Q: What is the target?

A: A SufE family protein from a Gammaproteobacteria bacterium. The site is mostly helical, with an adjoining loop.

Q: Here is the target sequence: MDIETFVANFEFLGDWDQRYAYITELGTRLPHMDEALKTEPNRVQGCMSKVWVTGGPHPNDPHRVHLLAEGEGPIVQGLVALLVMIYQDKTPDEIAAIDIDEMFVRLGLDEHLSPNRHIGMYAMVRMIQDIAQKVATTG

And the starting minibinder, 79 residues long: MDERLKKLDEILEKKKITKEDKEEALSLLEELLEKYKDDHPEEKIKHIEGMLEALKAMKRPKILREIIKVIRDALKELQ

The predicted pose of the binder on its target:
């Protein structure tokens, strides 16, 4: 499922209980990370929940970034899956061009996430941007 | 009271936080963290560093006041 289909379905849902359930369902589709990759360097710092992210050049298209991520808890895993859906298999230039602030406004998440969940989401975005920059400078 | 905390309070009292205000707040927060870095557990310092990285990723001011305040309050607890 692509991000535009997710947004359309999400906006069709009328209340936030249904929207959070839909986010949680998205999280069930995200593959779990190998435990060997859940290391301190891969941990998203600044997040109240445990979240890990890593990535590098896509093996079949090395100028695109391939991400692996996991979060603890159903809602957190859903939010992680949302960010992966937004950023997965994009070039570093495409990642740099994504207006994540606007995406959160479109989804209403800017008004419905607590300040601590906002910090965690943006901390993960920052790590994704750093991963993308490394791909750009080594590839 | 640290001069940088006073400057942060002045920024947080503005009607609108501009991009320039965000950059000044970020610089002040980084300086305050550096002041306390060696006196506290590494885990707590890394957590605040992560929050600062999150602030760098935020480009528009809609939630910036709340985020700056959270980080400021975390730094005040280190005093």
């Amino acid at each position: 499922m692509d991000i535009e289909t997710f947004v359309a379905n999400f906006e069709f849902l009328g209340d936030w209980d249904q929207r959070y359930a839909y986010i949680t369902e998205l999280g069930t589709r995200l593959p779990h990370m190998d435990e060997a990759l859940k290391t301190e360097p891969n941990r998203v710092q600044g997040c109240m929940s445990k979240v890990w992210v890593t990535g590098g050049p896509h093996p079949n298209d090395p100028h695109r970034v391939h991400l692996l991520a996991e979060g603890e808890g159903p809602i957190v895993q859903g939010l992680v899956a949302l960010l992966v859906m937004i950023y997965q298999d994009k070039t570093p230039d495409e990642i740099a061009a994504i207006d994540i602030d606007e995406m959160f406004v479109r989804l209403g998440l800017d008004e419905h996430l607590s300040p601590n969940r906002h910090i965690g989401m943006y901390a993960m975005v920052r790590m994704i941007q750093d991963i993308a920059q490394k791909v750009a400078t080594t590839g | 009271m640290d001069e940088r905390l006073k400057k942060l309070d002045e920024i947080l009292e503005k009607k609108k936080i501009t991009k320039e205000d965000k950059e000044e707040a970020l610089s002040l927060l980084e300086e305050l963290l550096e002041k306390y870095k060696d006196d506290h557990p590494e885990e707590k310092i890394k957590h605040i560093e992560g929050m600062l990285e999150a602030l760098k990723a935020m480009k528009r001011p809609k939630i910036l006041r709340e985020i700056i305040k959270v980080i400021r309050d975390a730094l005040k607890e280190l005093q």

How do they meet?

A: The binder's third and fourth helices cover target P115, H118, I119, Y122 and A123. The third also reaches target R126 and the Q45 to C47 loop, while the binder's connecting loop meets target D101. Every structure and outcome here is a computed prediction, with no laboratory measurement behind it.

Q: What does M to I at position 58, in that connecting loop, do?

A: The variant is predicted to bind worse. Methionine lies against target I119 and Y122; isoleucine keeps only Y122. Its branching near the backbone may suit this loop poorly.

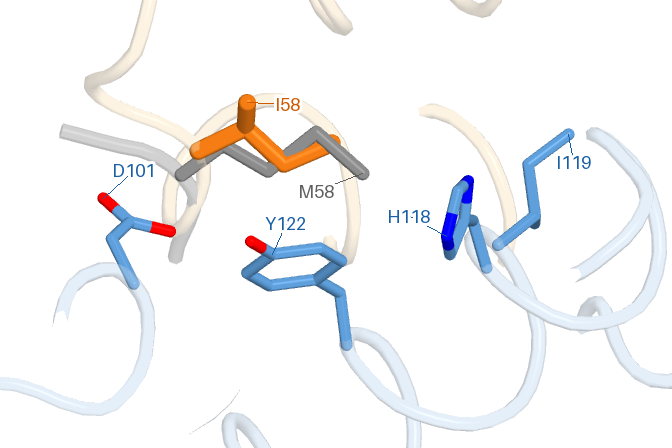
Position 58, M to I, near target I119 and Y122, with the old side chain gray, the new one orange and target residues blue. Throughout, dashed lines are the polar contacts of just the one model drawn; only those that persist from model to model count as bonds in the text.

Q: How about G to K at position 50, M to L at 51, A to N at 54 and M to A at 58?

A: Computed binding drops sharply, and no reliable placement emerges. Originally, binder M51, A54 and M58 all meet target I119. Polar asparagine may suit that nonpolar patch badly, but no substitution can be singled out.

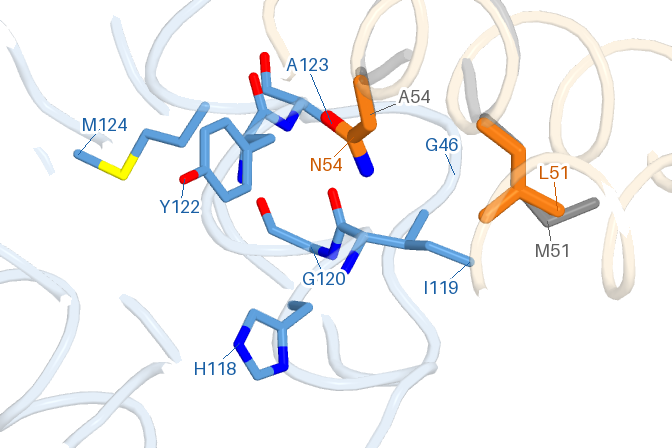
A to N at 54 and M to L at 51, overlaid on the earlier pose near target G46, I119 and Y122.

Q: And E to D at position 53, A to M at 54, K to N at 56 and I to N at 67?

A: This variant is predicted to bind far worse, with its position uncertain. In the reference, still the starting design, binder E53 forms a salt bridge with target R126, while A54 and I67 touch target I119. Shortening the acid, crowding position 54 or making 67 polar could each contribute.

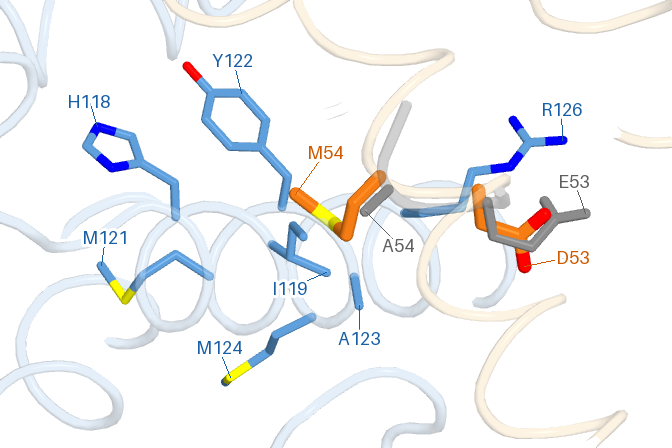
A to M at 54 and E to D at 53, overlaid on the earlier pose near target I119, Y122 and R126.

Q: What about R to N at position 60, in the loop?

A: Computed binding goes up, making this the reference. Arginine's salt bridges to target D99 and E102 disappear, but asparagine keeps the packing and backbone hydrogen bond with D101. Binder I63 gains target Y122 and binder E66 gains P115, suggesting that the smaller residue lets the fourth helix settle closer.

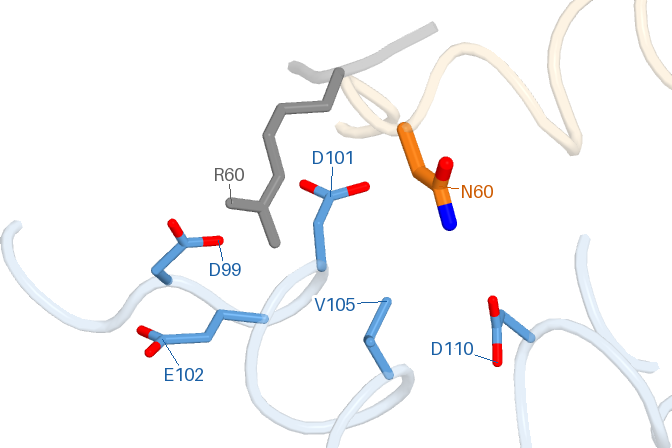
Position 60, R to N, near target D99, D101 and E102.

Q: Next door, K to E at position 59?

A: Predicted binding is essentially unchanged, so lysine stays. Both residues hydrogen-bond to target D101 through the backbone, which may explain why reversing the charge matters little.

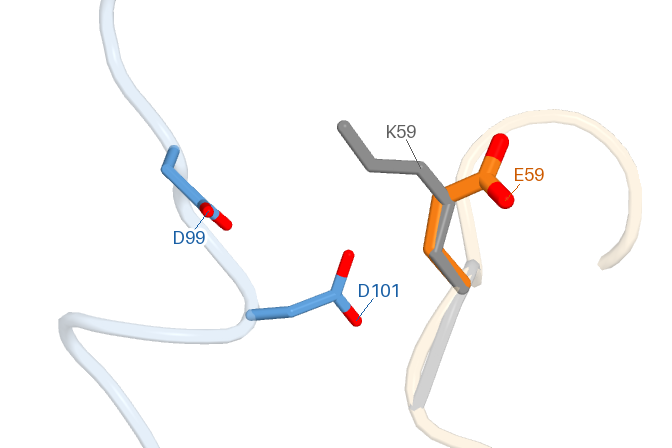
Position 59, K to E, near target D99 and D101.

Q: And N to D at position 60?

A: That is predicted to bind worse. Aspartate keeps the target D101 contacts but puts a negative charge near target D110, a likely repulsion. Binder A57 also loses target R126, and binder M58 loses H118.

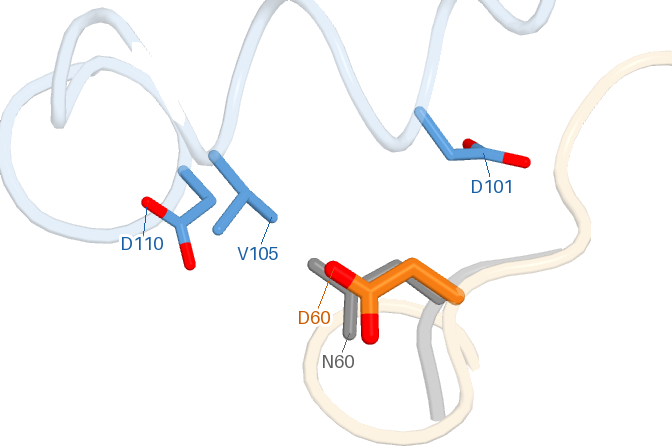
Position 60, N to D, near target D101 and D110.

Q: What does K to R at position 59 do?

A: Computed binding holds steady, and the reference stands. Arginine retains the backbone bond and adds salt bridges to target D99 and D101. Exposed charge pairs often gain little over contact with water, which may apply here.

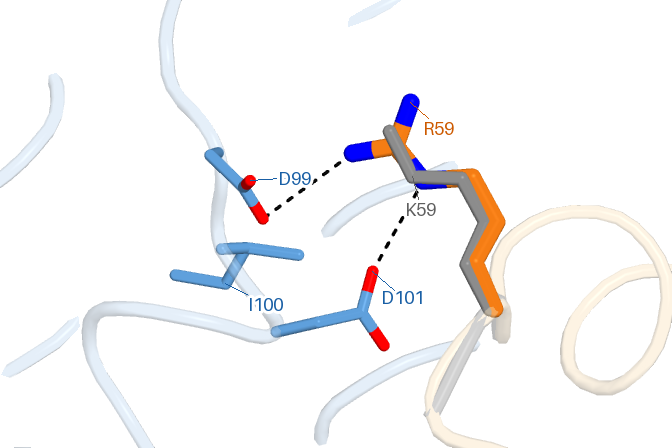
Position 59, K to R, near target D99 and D101.

Q: In the fourth helix, E to K at position 66?

A: The prediction is about the same, so glutamate remains. Either side chain rests on target P115, probably through its nonpolar stem. Binder K62 loses a salt bridge to target D110 without evident cost.

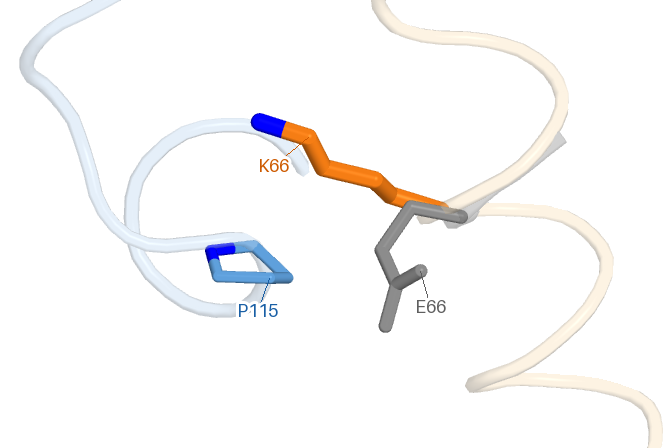
Position 66, E to K, beside target P115.

Q: In the third helix, A to V at position 57?

A: The variant is predicted to bind better and becomes the reference. Alanine touches target R126; valine also reaches Y122. Its extra methyl groups plausibly fill space between the aromatic ring and the arginine's stem.

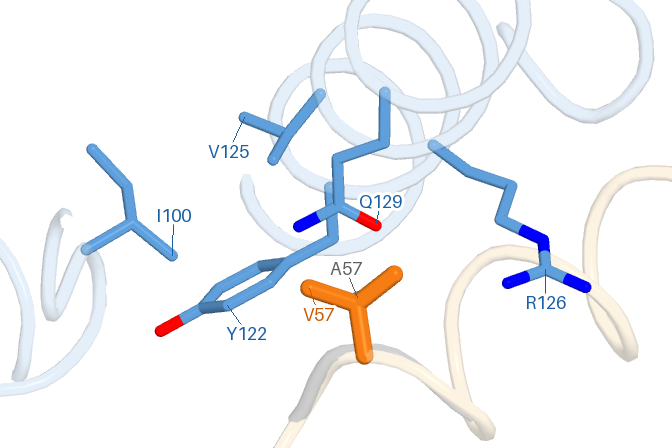
Position 57, A to V, near target Y122, V125 and R126.

Q: What about K to E at position 44, M to A at 58, L to V at 64 and K to R at 69?

A: Computed binding goes up, and all four carry forward. Positions 44, 64 and 69 make no lasting target contact before or after. Alanine at 58 keeps target Y122 but loses I119, as isoleucine does, so that contact seems dispensable. Binder K46 gains a salt bridge to target E40 and binder E66 a hydrogen bond to H118, while binder I67 leaves P115. The credit cannot be divided among the substitutions.

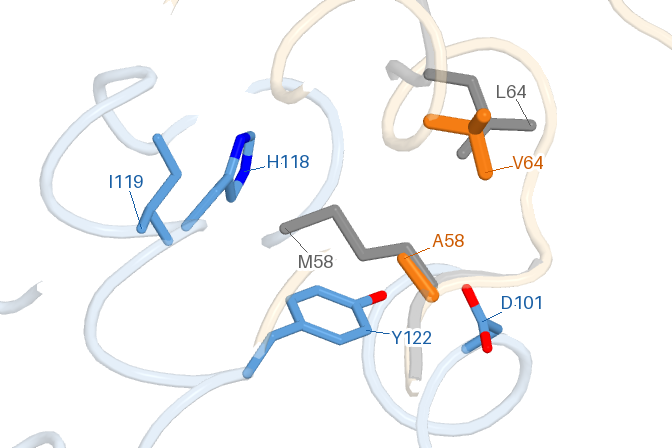
M to A at 58 and L to V at 64, with target H118, I119 and Y122.

Q: And G to V at position 50, in the third helix?

A: Computed binding goes down. Glycine only grazes target Q45, G46 and A123. Valine presses against Q45, and binder M51 loses target G46, suggesting that bulk here pushes the helix off the target's loop.

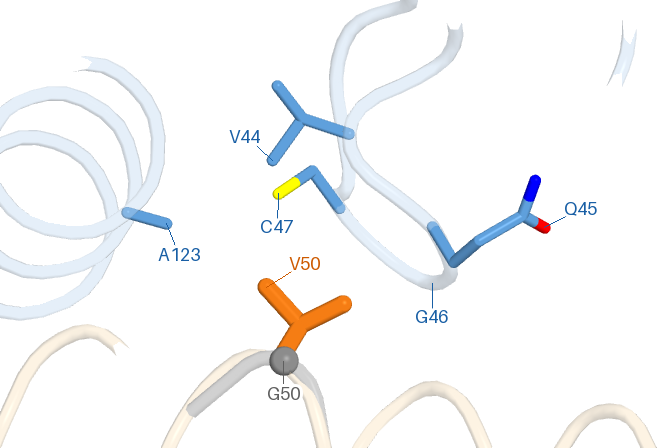
Position 50, G to V, near target Q45, G46 and A123.

Q: What does I to F at position 67 do?

A: It makes no clear difference to predicted binding, so isoleucine stays. The ring extends contact from target I119 to H118 and Y122. Elsewhere, binder H47 gains target C47 and M48, and binder K56 gains R126. These contacts leave the flat result unexplained.

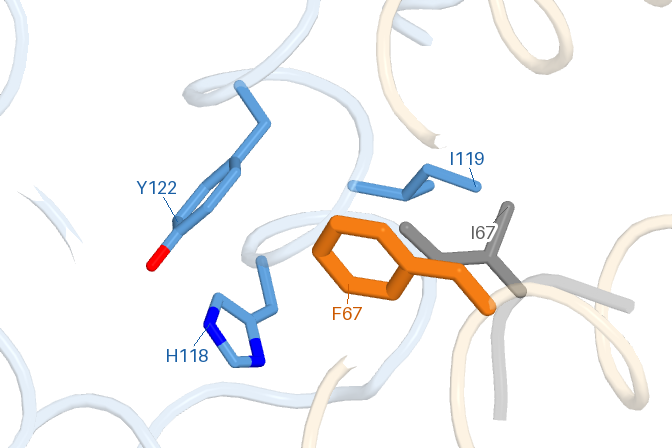
Position 67, I to F, near target H118, I119 and Y122.

Q: How about K to T at position 46, G to Q at 50, V to L at 57 and K to A at 59?

A: This combination is predicted to bind much worse. Threonine loses target E40 and Q45, leucine loses valine's contact with V125, and alanine keeps the D101 backbone bond. Glutamine meets Q45 while binder M51 loses G46, echoing valine at 50. Binder I67 gains target Y122, but E53 and A54 lose packing against target R126 and A123, respectively. The third helix may be displaced, though the cause is not isolated.

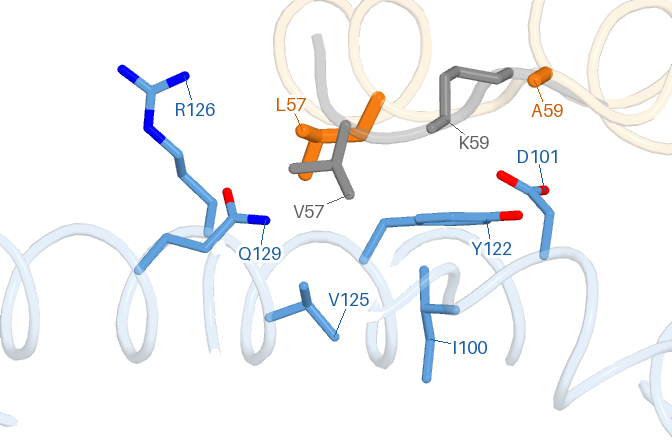
V to L at 57 and K to A at 59, near target D101, Y122, V125 and R126.

Q: And H to F at position 47, in the third helix?

A: Computed binding stays level, so histidine is kept. Phenylalanine extends contact from target G46 to C47 and M48, but binder K46 loses target E40 and Q45. Gain and loss may cancel.

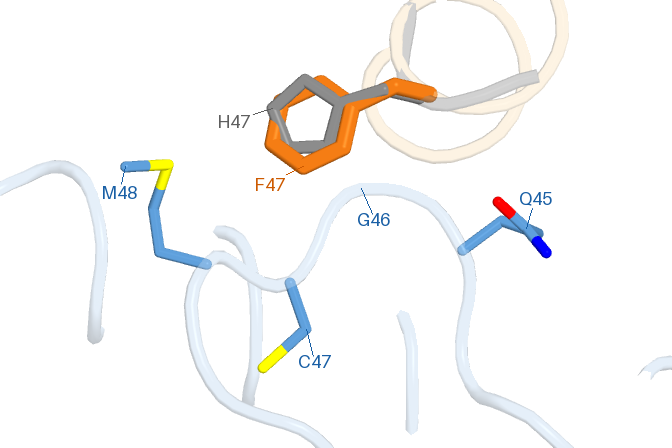
Position 47, H to F, near target G46, C47 and M48.

Q: What about K to E at position 46, H to F at 47, A to I at 58 and N to K at 60?

A: Predicted binding falls steeply, with no dependable pose. Glutamate replaces target E40's salt-bridge partner with a like charge, isoleucine at 58 is unfavorable in the starting design, and lysine restores a long cation at 60. Any could contribute; phenylalanine alone is tolerated.

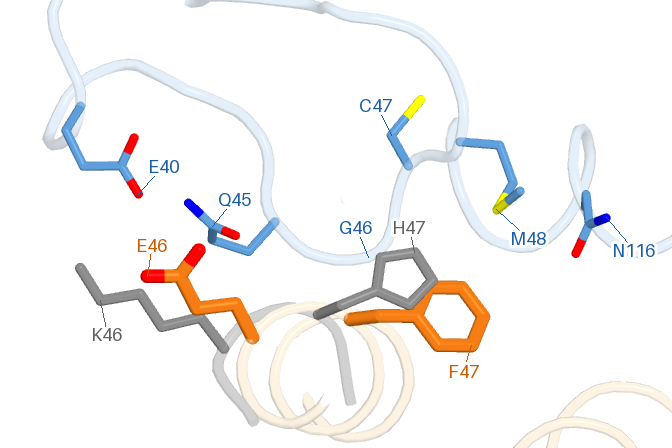
H to F at 47 and K to E at 46, overlaid on the earlier pose near target E40, Q45 and G46.

Q: And K to R at position 59 on the present reference?

A: Again, computed binding hardly moves, and lysine stays. Arginine keeps the backbone bond to target D101, this time without salt bridges. Binder K46 loses its pairing with target E40, which suggests that bridge is not essential.

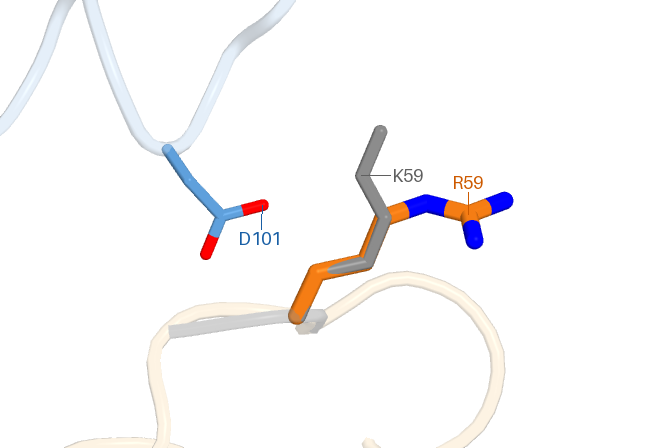
Position 59, K to R, beside target D101.

Q: Which design is best overall?

A: The reference carrying E44, V57, A58, N60, V64 and R69. It has a confidently modelled interface and is predicted to bind far better than the start.

Its sequence is: MDERLKKLDEILEKKKITKEDKEEALSLLEELLEKYKDDHPEEEIKHIEGMLEALKVAKNPKIVREIIRVIRDALKELQ

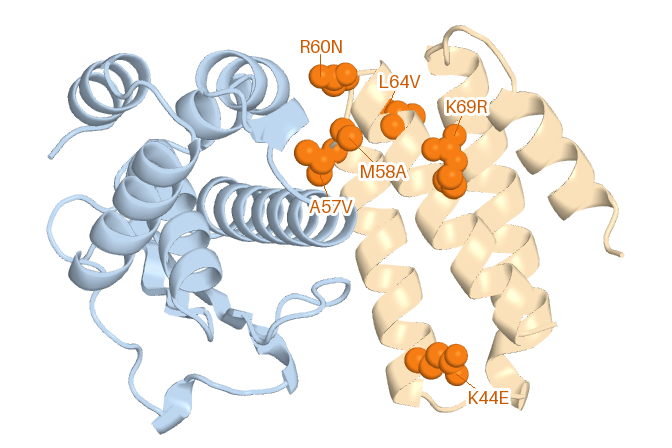
The final complex, with the target pale blue, the binder pale orange and side chains differing from the start as orange spheres.

Q: What does this target want from a binder?

A: The predictions favor nonpolar coverage of target I119 and Y122, supplied by binder M51, A54, V57, A58, I63, I67 and V70. Single substitutions support valine at 57, glycine at 50 beside the target's loop, and compact, neutral asparagine at 60 against target D101. Position 59 bonds through its backbone and tolerates either charge. Binder E53 pairs with target R126, and binder K46 with E40, though neither is varied alone.

The predictions disfavor bulk at 50, isoleucine at 58 and negative charge at 60. Larger aromatic rings at 47 or 67 and extra salt bridges at 59 add contacts without improving computed binding.